# Shaping a nanobody against acylphosphatase

Our starting design is a nanobody that sets its three CDR loops against a helix and a neighboring strand of acylphosphatase from Cognatishimia.

Target: MSLSVEARVTGRVQGVAYRNWTRSRARALGLTGWVRNDVSGAVIAHLEGDKKTVHQMVEELWSGPGAASVRDVQHRAISQDHTSTHFEIID

Starting binder: EVQLVESGGGLVQPGRSLTLSCAASGSTSGPFITGWYRQAPGKQRELVAAIGTYVITYADSVKGRFTISRDNAKNSIYLQMNSLRPEDTALYYCARIDLSENQKTYWGQGTQVTVSS

All structures and binding effects here are computed, not measured. Numbering is sequential along each chain, without an antibody scheme.

The binder's Ile33, Leu47 and Ile97 gather around target Trp62. Its CDR2 backbone hydrogen-bonds to target Glu59, while CDR3 meets the target strand from Val73 to His75.

## Around target Glu59 and Trp62

Binder Ile33 rests against both of these residues. Does asparagine in place of Ile33 leave affinity intact? No, predicted affinity drops. No reliable pose emerges, but a polar amide probably makes a poor partner for the tryptophan ring.

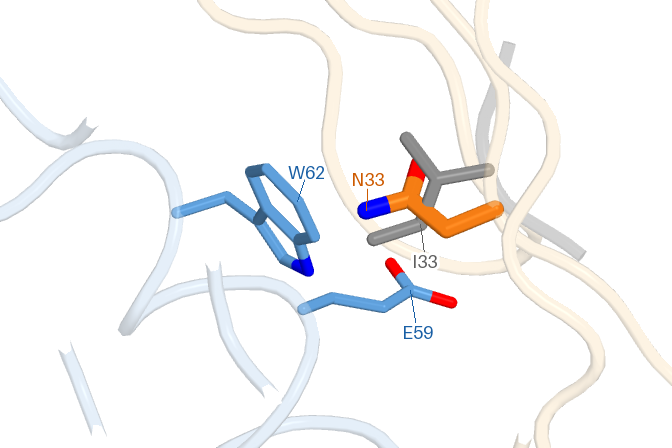
Asparagine (orange) in place of Ile33 (gray), with target Glu59 and Trp62 in blue. The close-ups each come from a single predicted structure, whose polar contacts are dashed; some don't hold up in repeat predictions, and the text doesn't count them.

Binder Gly52 grazes target Glu59, and binder Thr105 makes no lasting contact. With glutamate in place of Gly52 and tyrosine in place of Thr105, would binding suffer? Yes, predicted binding suffers badly, and the pose is uncertain. Two neighboring carboxylates might repel, though either edit could be responsible.

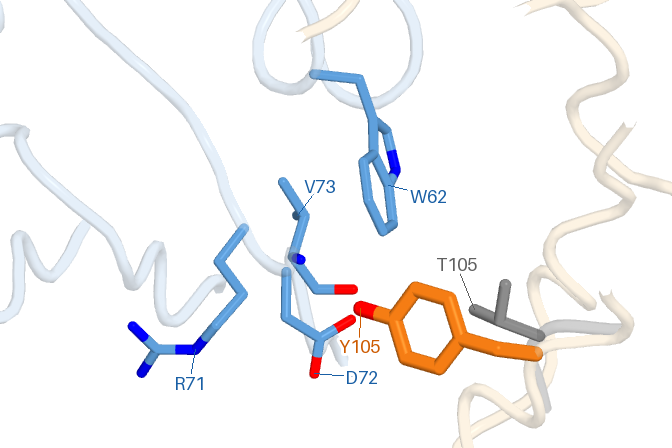
Tyrosine in place of Thr105, overlaid on the earlier pose, with target Trp62, Arg71, Asp72 and Val73.

Binder Tyr54 lies against target Lys52, Gln56 and Glu59. What happens with lysine in place of Tyr54? Predicted binding improves, and the edit stays. Position 54 retains its backbone hydrogen bond to Glu59, while binder Val55 loses its own and CDR3 gains contacts. Positive charge may suit this acidic patch, although no salt bridge appears.

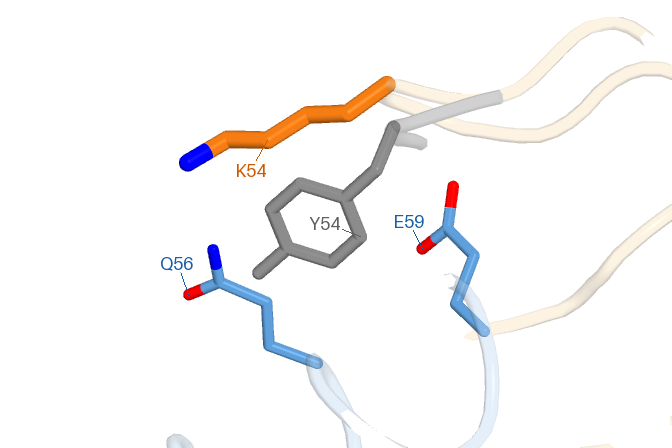
Lysine in place of Tyr54 near target Gln56 and Glu59, with the old binder overlaid on the new pose.

## The strand and the helix beside it

Binder Gln103 hydrogen-bonds to target Val73, Gln74 and His75. Does tyrosine in place of Gln103 preserve affinity? No, computed affinity falls steeply, with no dependable pose. The glutamine amide can both donate and accept hydrogen bonds along a strand, in a geometry tyrosine probably cannot copy.

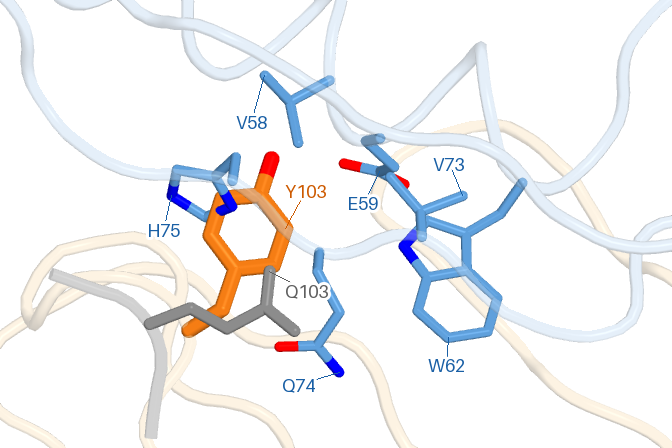
Tyrosine in place of Gln103, overlaid on the earlier pose, with target Trp62, Val73, Gln74 and His75.

Return to binder Gly52, at the fringe of target Glu59. With lysine in place of Gly52, would binding suffer? Yes, severely, in the prediction. The binder sits differently, its lysine reaching target Thr32, Glu48 and Ser84. Since both charges fare poorly here, the original pose may lack room for a long side chain.

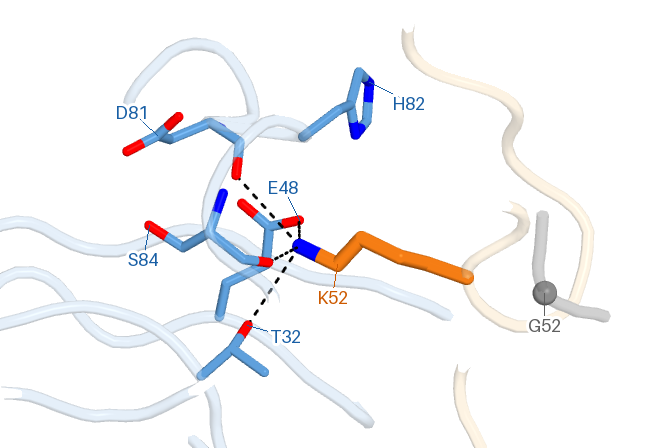
Lysine in place of Gly52 near target Thr32, Glu48 and Ser84, with the old binder overlaid on the new pose.

What happens if we put leucine in place of Ile33, which touches target Glu59 and Trp62? Modelled binding improves, making this the best design so far. Leucine keeps only the Trp62 contact, and binder Val55 regains its backbone bond to Glu59. Moving the branch outward may let an equally hydrophobic residue fit more comfortably.

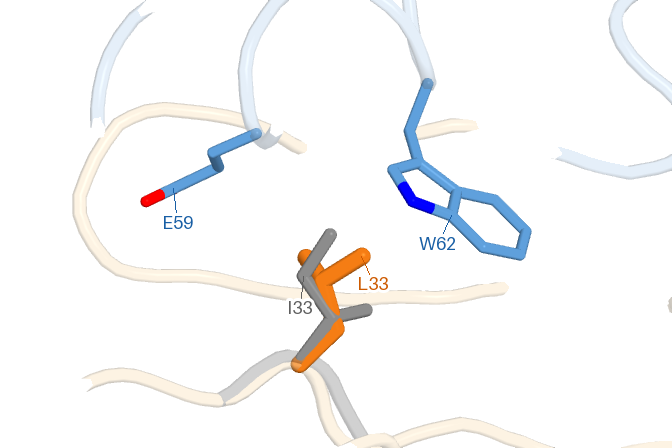
Leucine in place of Ile33, with target Glu59 and Trp62.

Binder Lys54 now touches target Gln56 and bonds to Glu59, while the backbone of binder Ser100 bonds to target His75. Does affinity survive histidine in place of both Lys54 and Ser100? No, predicted affinity drops sharply. In a different pose, His54 meets target Glu59 and Trp62, and His100 has no stable partner. Lost charge could matter, but this round cannot separate the edits.

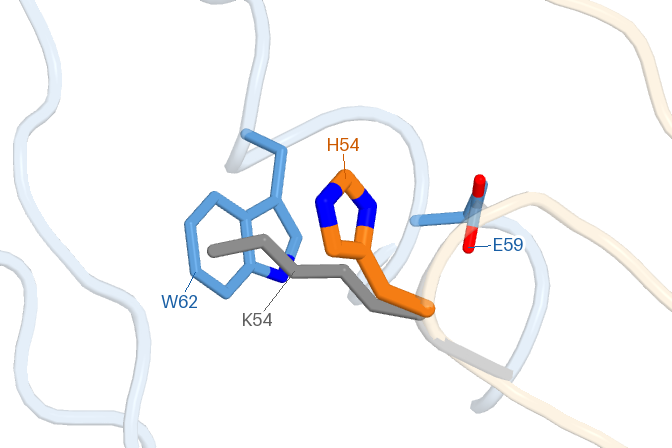
Histidine in place of Lys54 near target Glu59 and Trp62, with the old binder overlaid on the new pose.

Binder Leu33 leans on target Trp62. Would phenylalanine in place of Leu33 hurt binding? Yes, computed binding is much weaker. The ring touches target Glu59 and Trp62, and hydrogen bonds appear elsewhere, although binder Val55 leaves target Ser63. These contacts hardly explain the loss; perhaps the ring is too bulky.

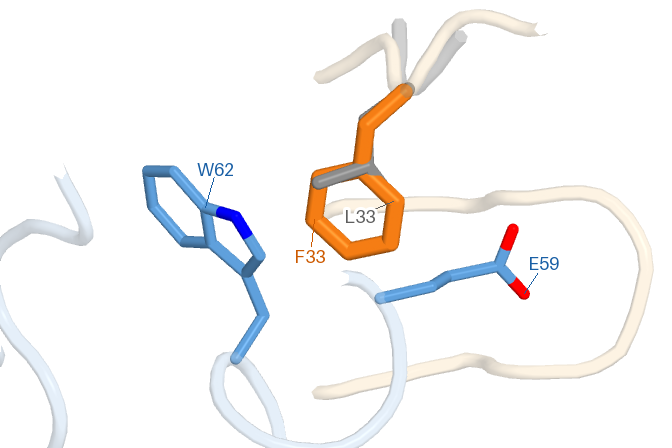
Phenylalanine in place of Leu33, with target Glu59 and Trp62.

## CDR2 along the helix

Binder Thr57 hydrogen-bonds to the backbone of target Trp62. What happens with tyrosine in place of Thr57? Predicted binding gets far weaker. Tyrosine trades that bond for one to the target's Val70 backbone and touches Ser63, while binder Val55 loses contacts. The large ring may disturb how the loop sits.

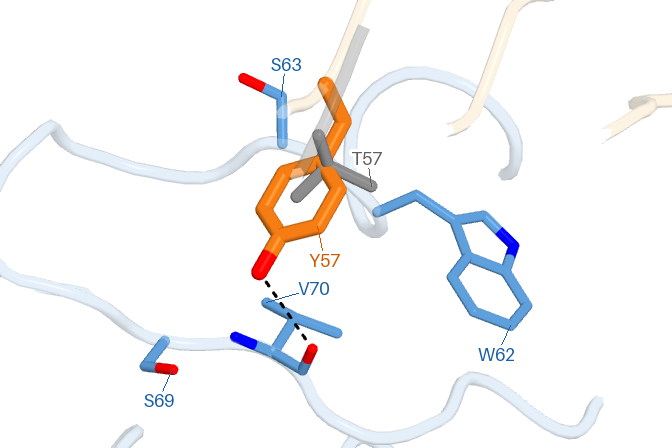
Tyrosine in place of Thr57, with target Trp62, Ser63, Ser69 and Val70.

Binder Lys54 touches target Gln56 and bonds to Glu59 through its backbone. Does arginine in place of Lys54 leave affinity intact? Predicted affinity actually increases, and arginine is carried forward. It keeps both contacts and adds packing and a salt bridge with Glu59. That pairing plausibly outweighs the loss of binder Val55's backbone bond to the same glutamate.

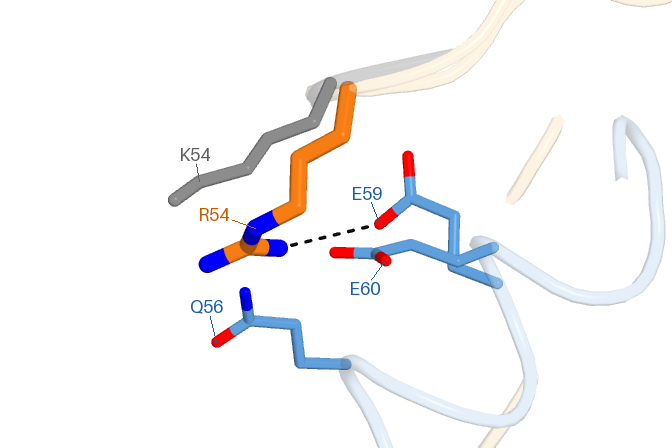
Arginine in place of Lys54, with target Gln56, Glu59 and Glu60.

Binder Ile56 only brushes target Ser63, whereas binder Ile97 presses on target Trp62. With threonine in place of Ile56 and serine in place of Ile97, would binding suffer? Yes, modelled binding weakens. Neither newcomer holds a contact, and binder Thr57 loses its bond to Trp62. Uncovering the tryptophan is a likely cause, though not an isolated one.

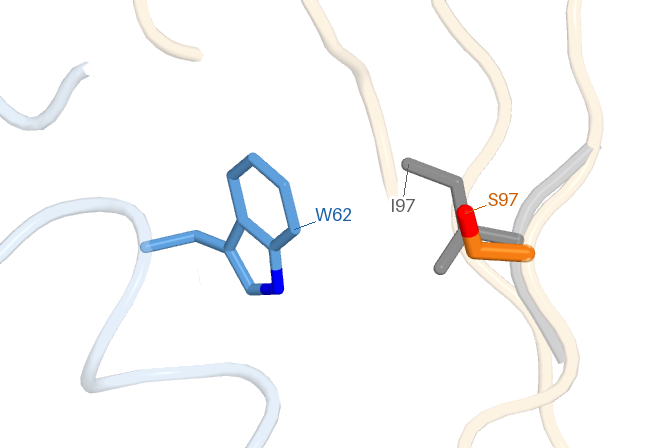
Serine in place of Ile97, with target Trp62.

Binder Arg54 pairs with target Glu59, and binder Ile97 still covers target Trp62. What happens with serine in place of Arg54 and tyrosine in place of Ile97? Computed binding weakens greatly. Tyrosine reaches the target strand, but the pose shifts, the salt bridge disappears and binder Leu47 leaves Trp62. Either edit may cost more than the new contacts repay.

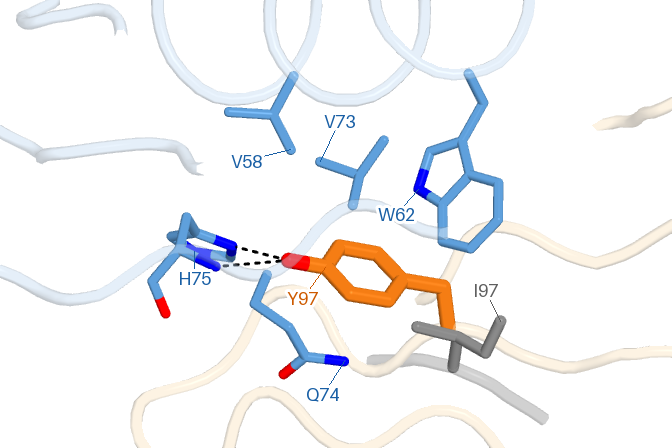
Tyrosine in place of Ile97, with target Val58, Trp62, Val73, Gln74 and His75.

## The CDR3 and CDR2 flanks

Binder Ser100 bonds through its backbone to target His75. Does threonine in place of Ser100 leave affinity intact? Yes, predicted affinity is about the same, and serine stays. Threonine keeps the bond, which needs no particular side-chain group, and adds a contact with target His55 that seems to matter little.

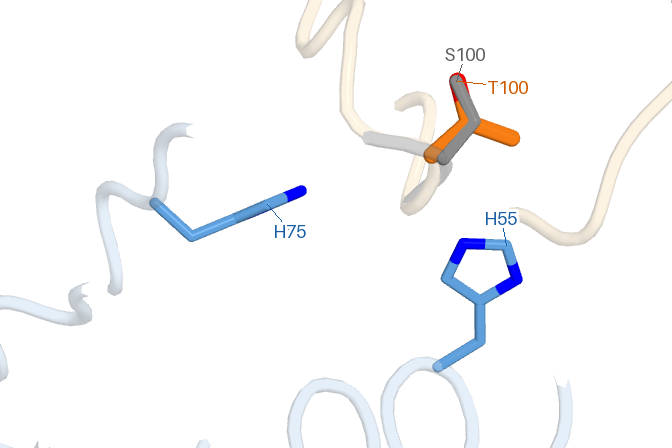
Threonine in place of Ser100, with target His55 and His75.

Binder Thr57 now both touches and bonds to target Trp62. With Arg54 in the binder, would tyrosine in place of Thr57 harm binding? Yes, the predicted loss is again large. Tyrosine bonds to the target's Val70 backbone instead, and Arg54 loses its salt bridge, again suggesting that bulk here unsettles CDR2.

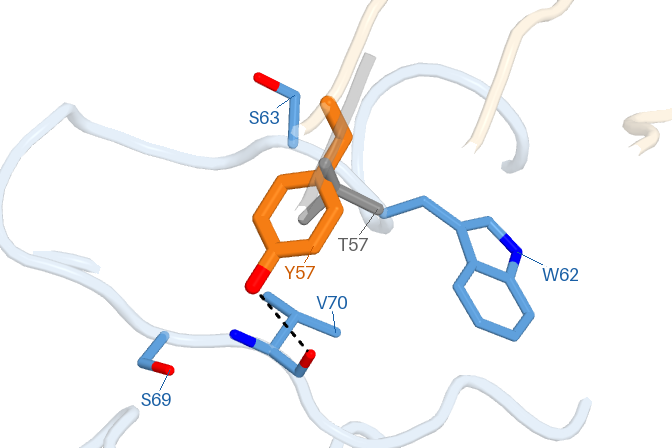
Tyrosine in place of Thr57, beside target Trp62, Ser63, Ser69 and Val70.

Binder Thr57 and Asn102 bond to the target backbone at Trp62 and Ala77, respectively. What happens with asparagine in place of Thr57 and proline in place of Asn102? Predicted binding improves, and both edits join the best design so far. Asn57 bridges the backbones of target Trp62 and Val70. Pro102 has no steady contact, but binder Glu101 gains hydrogen bonds to target His55 and His75. The compact amide, a stiffer CDR3 or both could explain the gain.

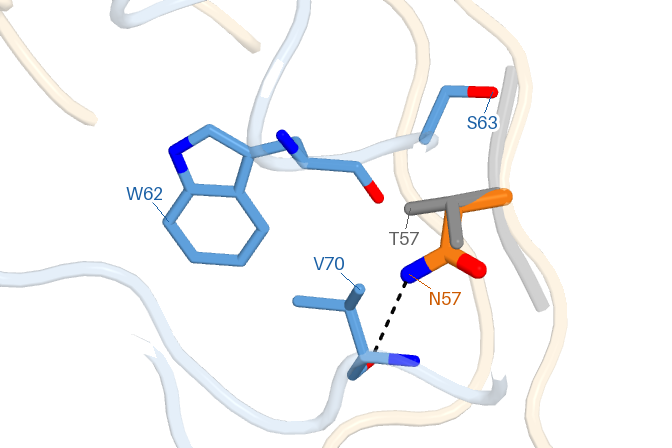
Asparagine in place of Thr57, with target Trp62, Ser63 and Val70.

Binder Gln103 still bonds to the backbones of target Val73 and His75. In this altered loop, does tyrosine in place of Gln103 preserve affinity? No, computed affinity plunges. The ring lies against target His75, Arg76 and Ala77 without those hydrogen bonds, so packing appears to be a poor substitute.

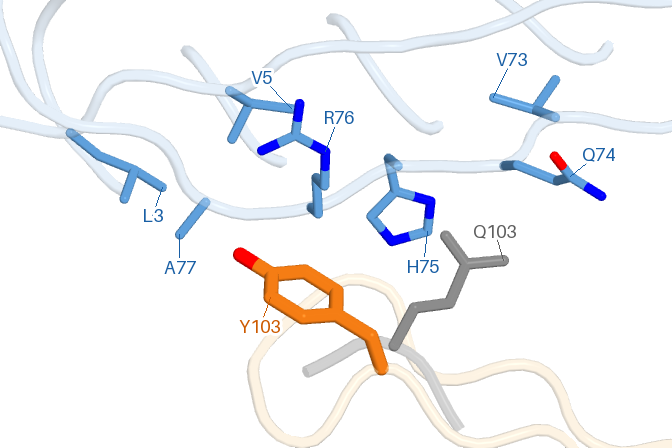
Tyrosine in place of Gln103, with target Leu3, Val5 and Val73 through Ala77.

Binder Val55 nestles against target Glu59 and Ser63. Would binding suffer with serine in place of Val55? Yes, predicted binding declines. Serine hydrogen-bonds to Glu59 but gives up the Ser63 contact, even as binder Ile56 gains a backbone bond there. Polar groups must shed water to bond, so valine's nonpolar fit may be worth more.

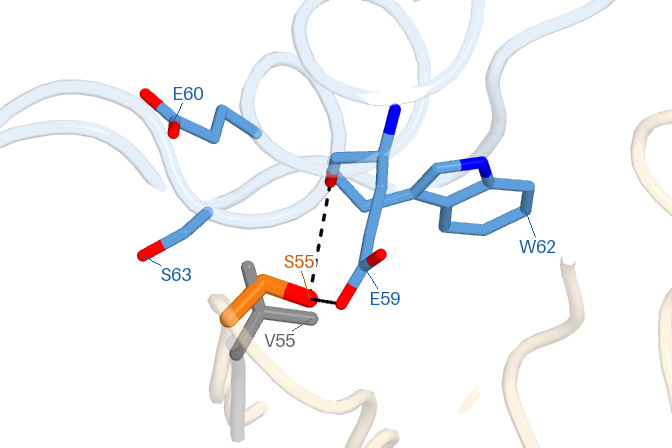
Serine in place of Val55, with target Glu59, Glu60, Trp62 and Ser63.

## The whole interface

The best design overall carries Leu33, Arg54, Asn57 and Pro102. It is predicted to bind far better than the start, with a confidently modelled interface.

Final binder: EVQLVESGGGLVQPGRSLTLSCAASGSTSGPFLTGWYRQAPGKQRELVAAIGTRVINYADSVKGRFTISRDNAKNSIYLQMNSLRPEDTALYYCARIDLSEPQKTYWGQGTQVTVSS

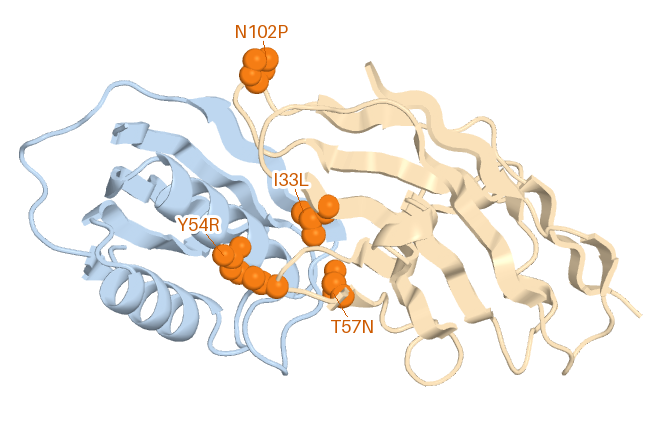
The final complex, with the target pale blue, the binder pale orange and the changed side chains as orange spheres.

What does this target want? The predictions favor aliphatic cover for its Trp62, supplied by binder Leu33, Leu47 and Ile97. Near target Glu59, they favor CDR2 backbone hydrogen bonds, valine at binder position 55 and a long, positive side chain at 54, although arginine's salt bridge is absent from the final model. Exposed target backbone suits amides: binder Gln103 along the strand, and Asn57, tested only together with Pro102, at the helix end.

In the binder, the predictions argue against long, charged replacements for Gly52, aromatic rings at 33, 57 and 103, and small polar residues where nonpolar ones already fit. They favor keeping the pose and its key hydrogen bonds over simply adding contacts.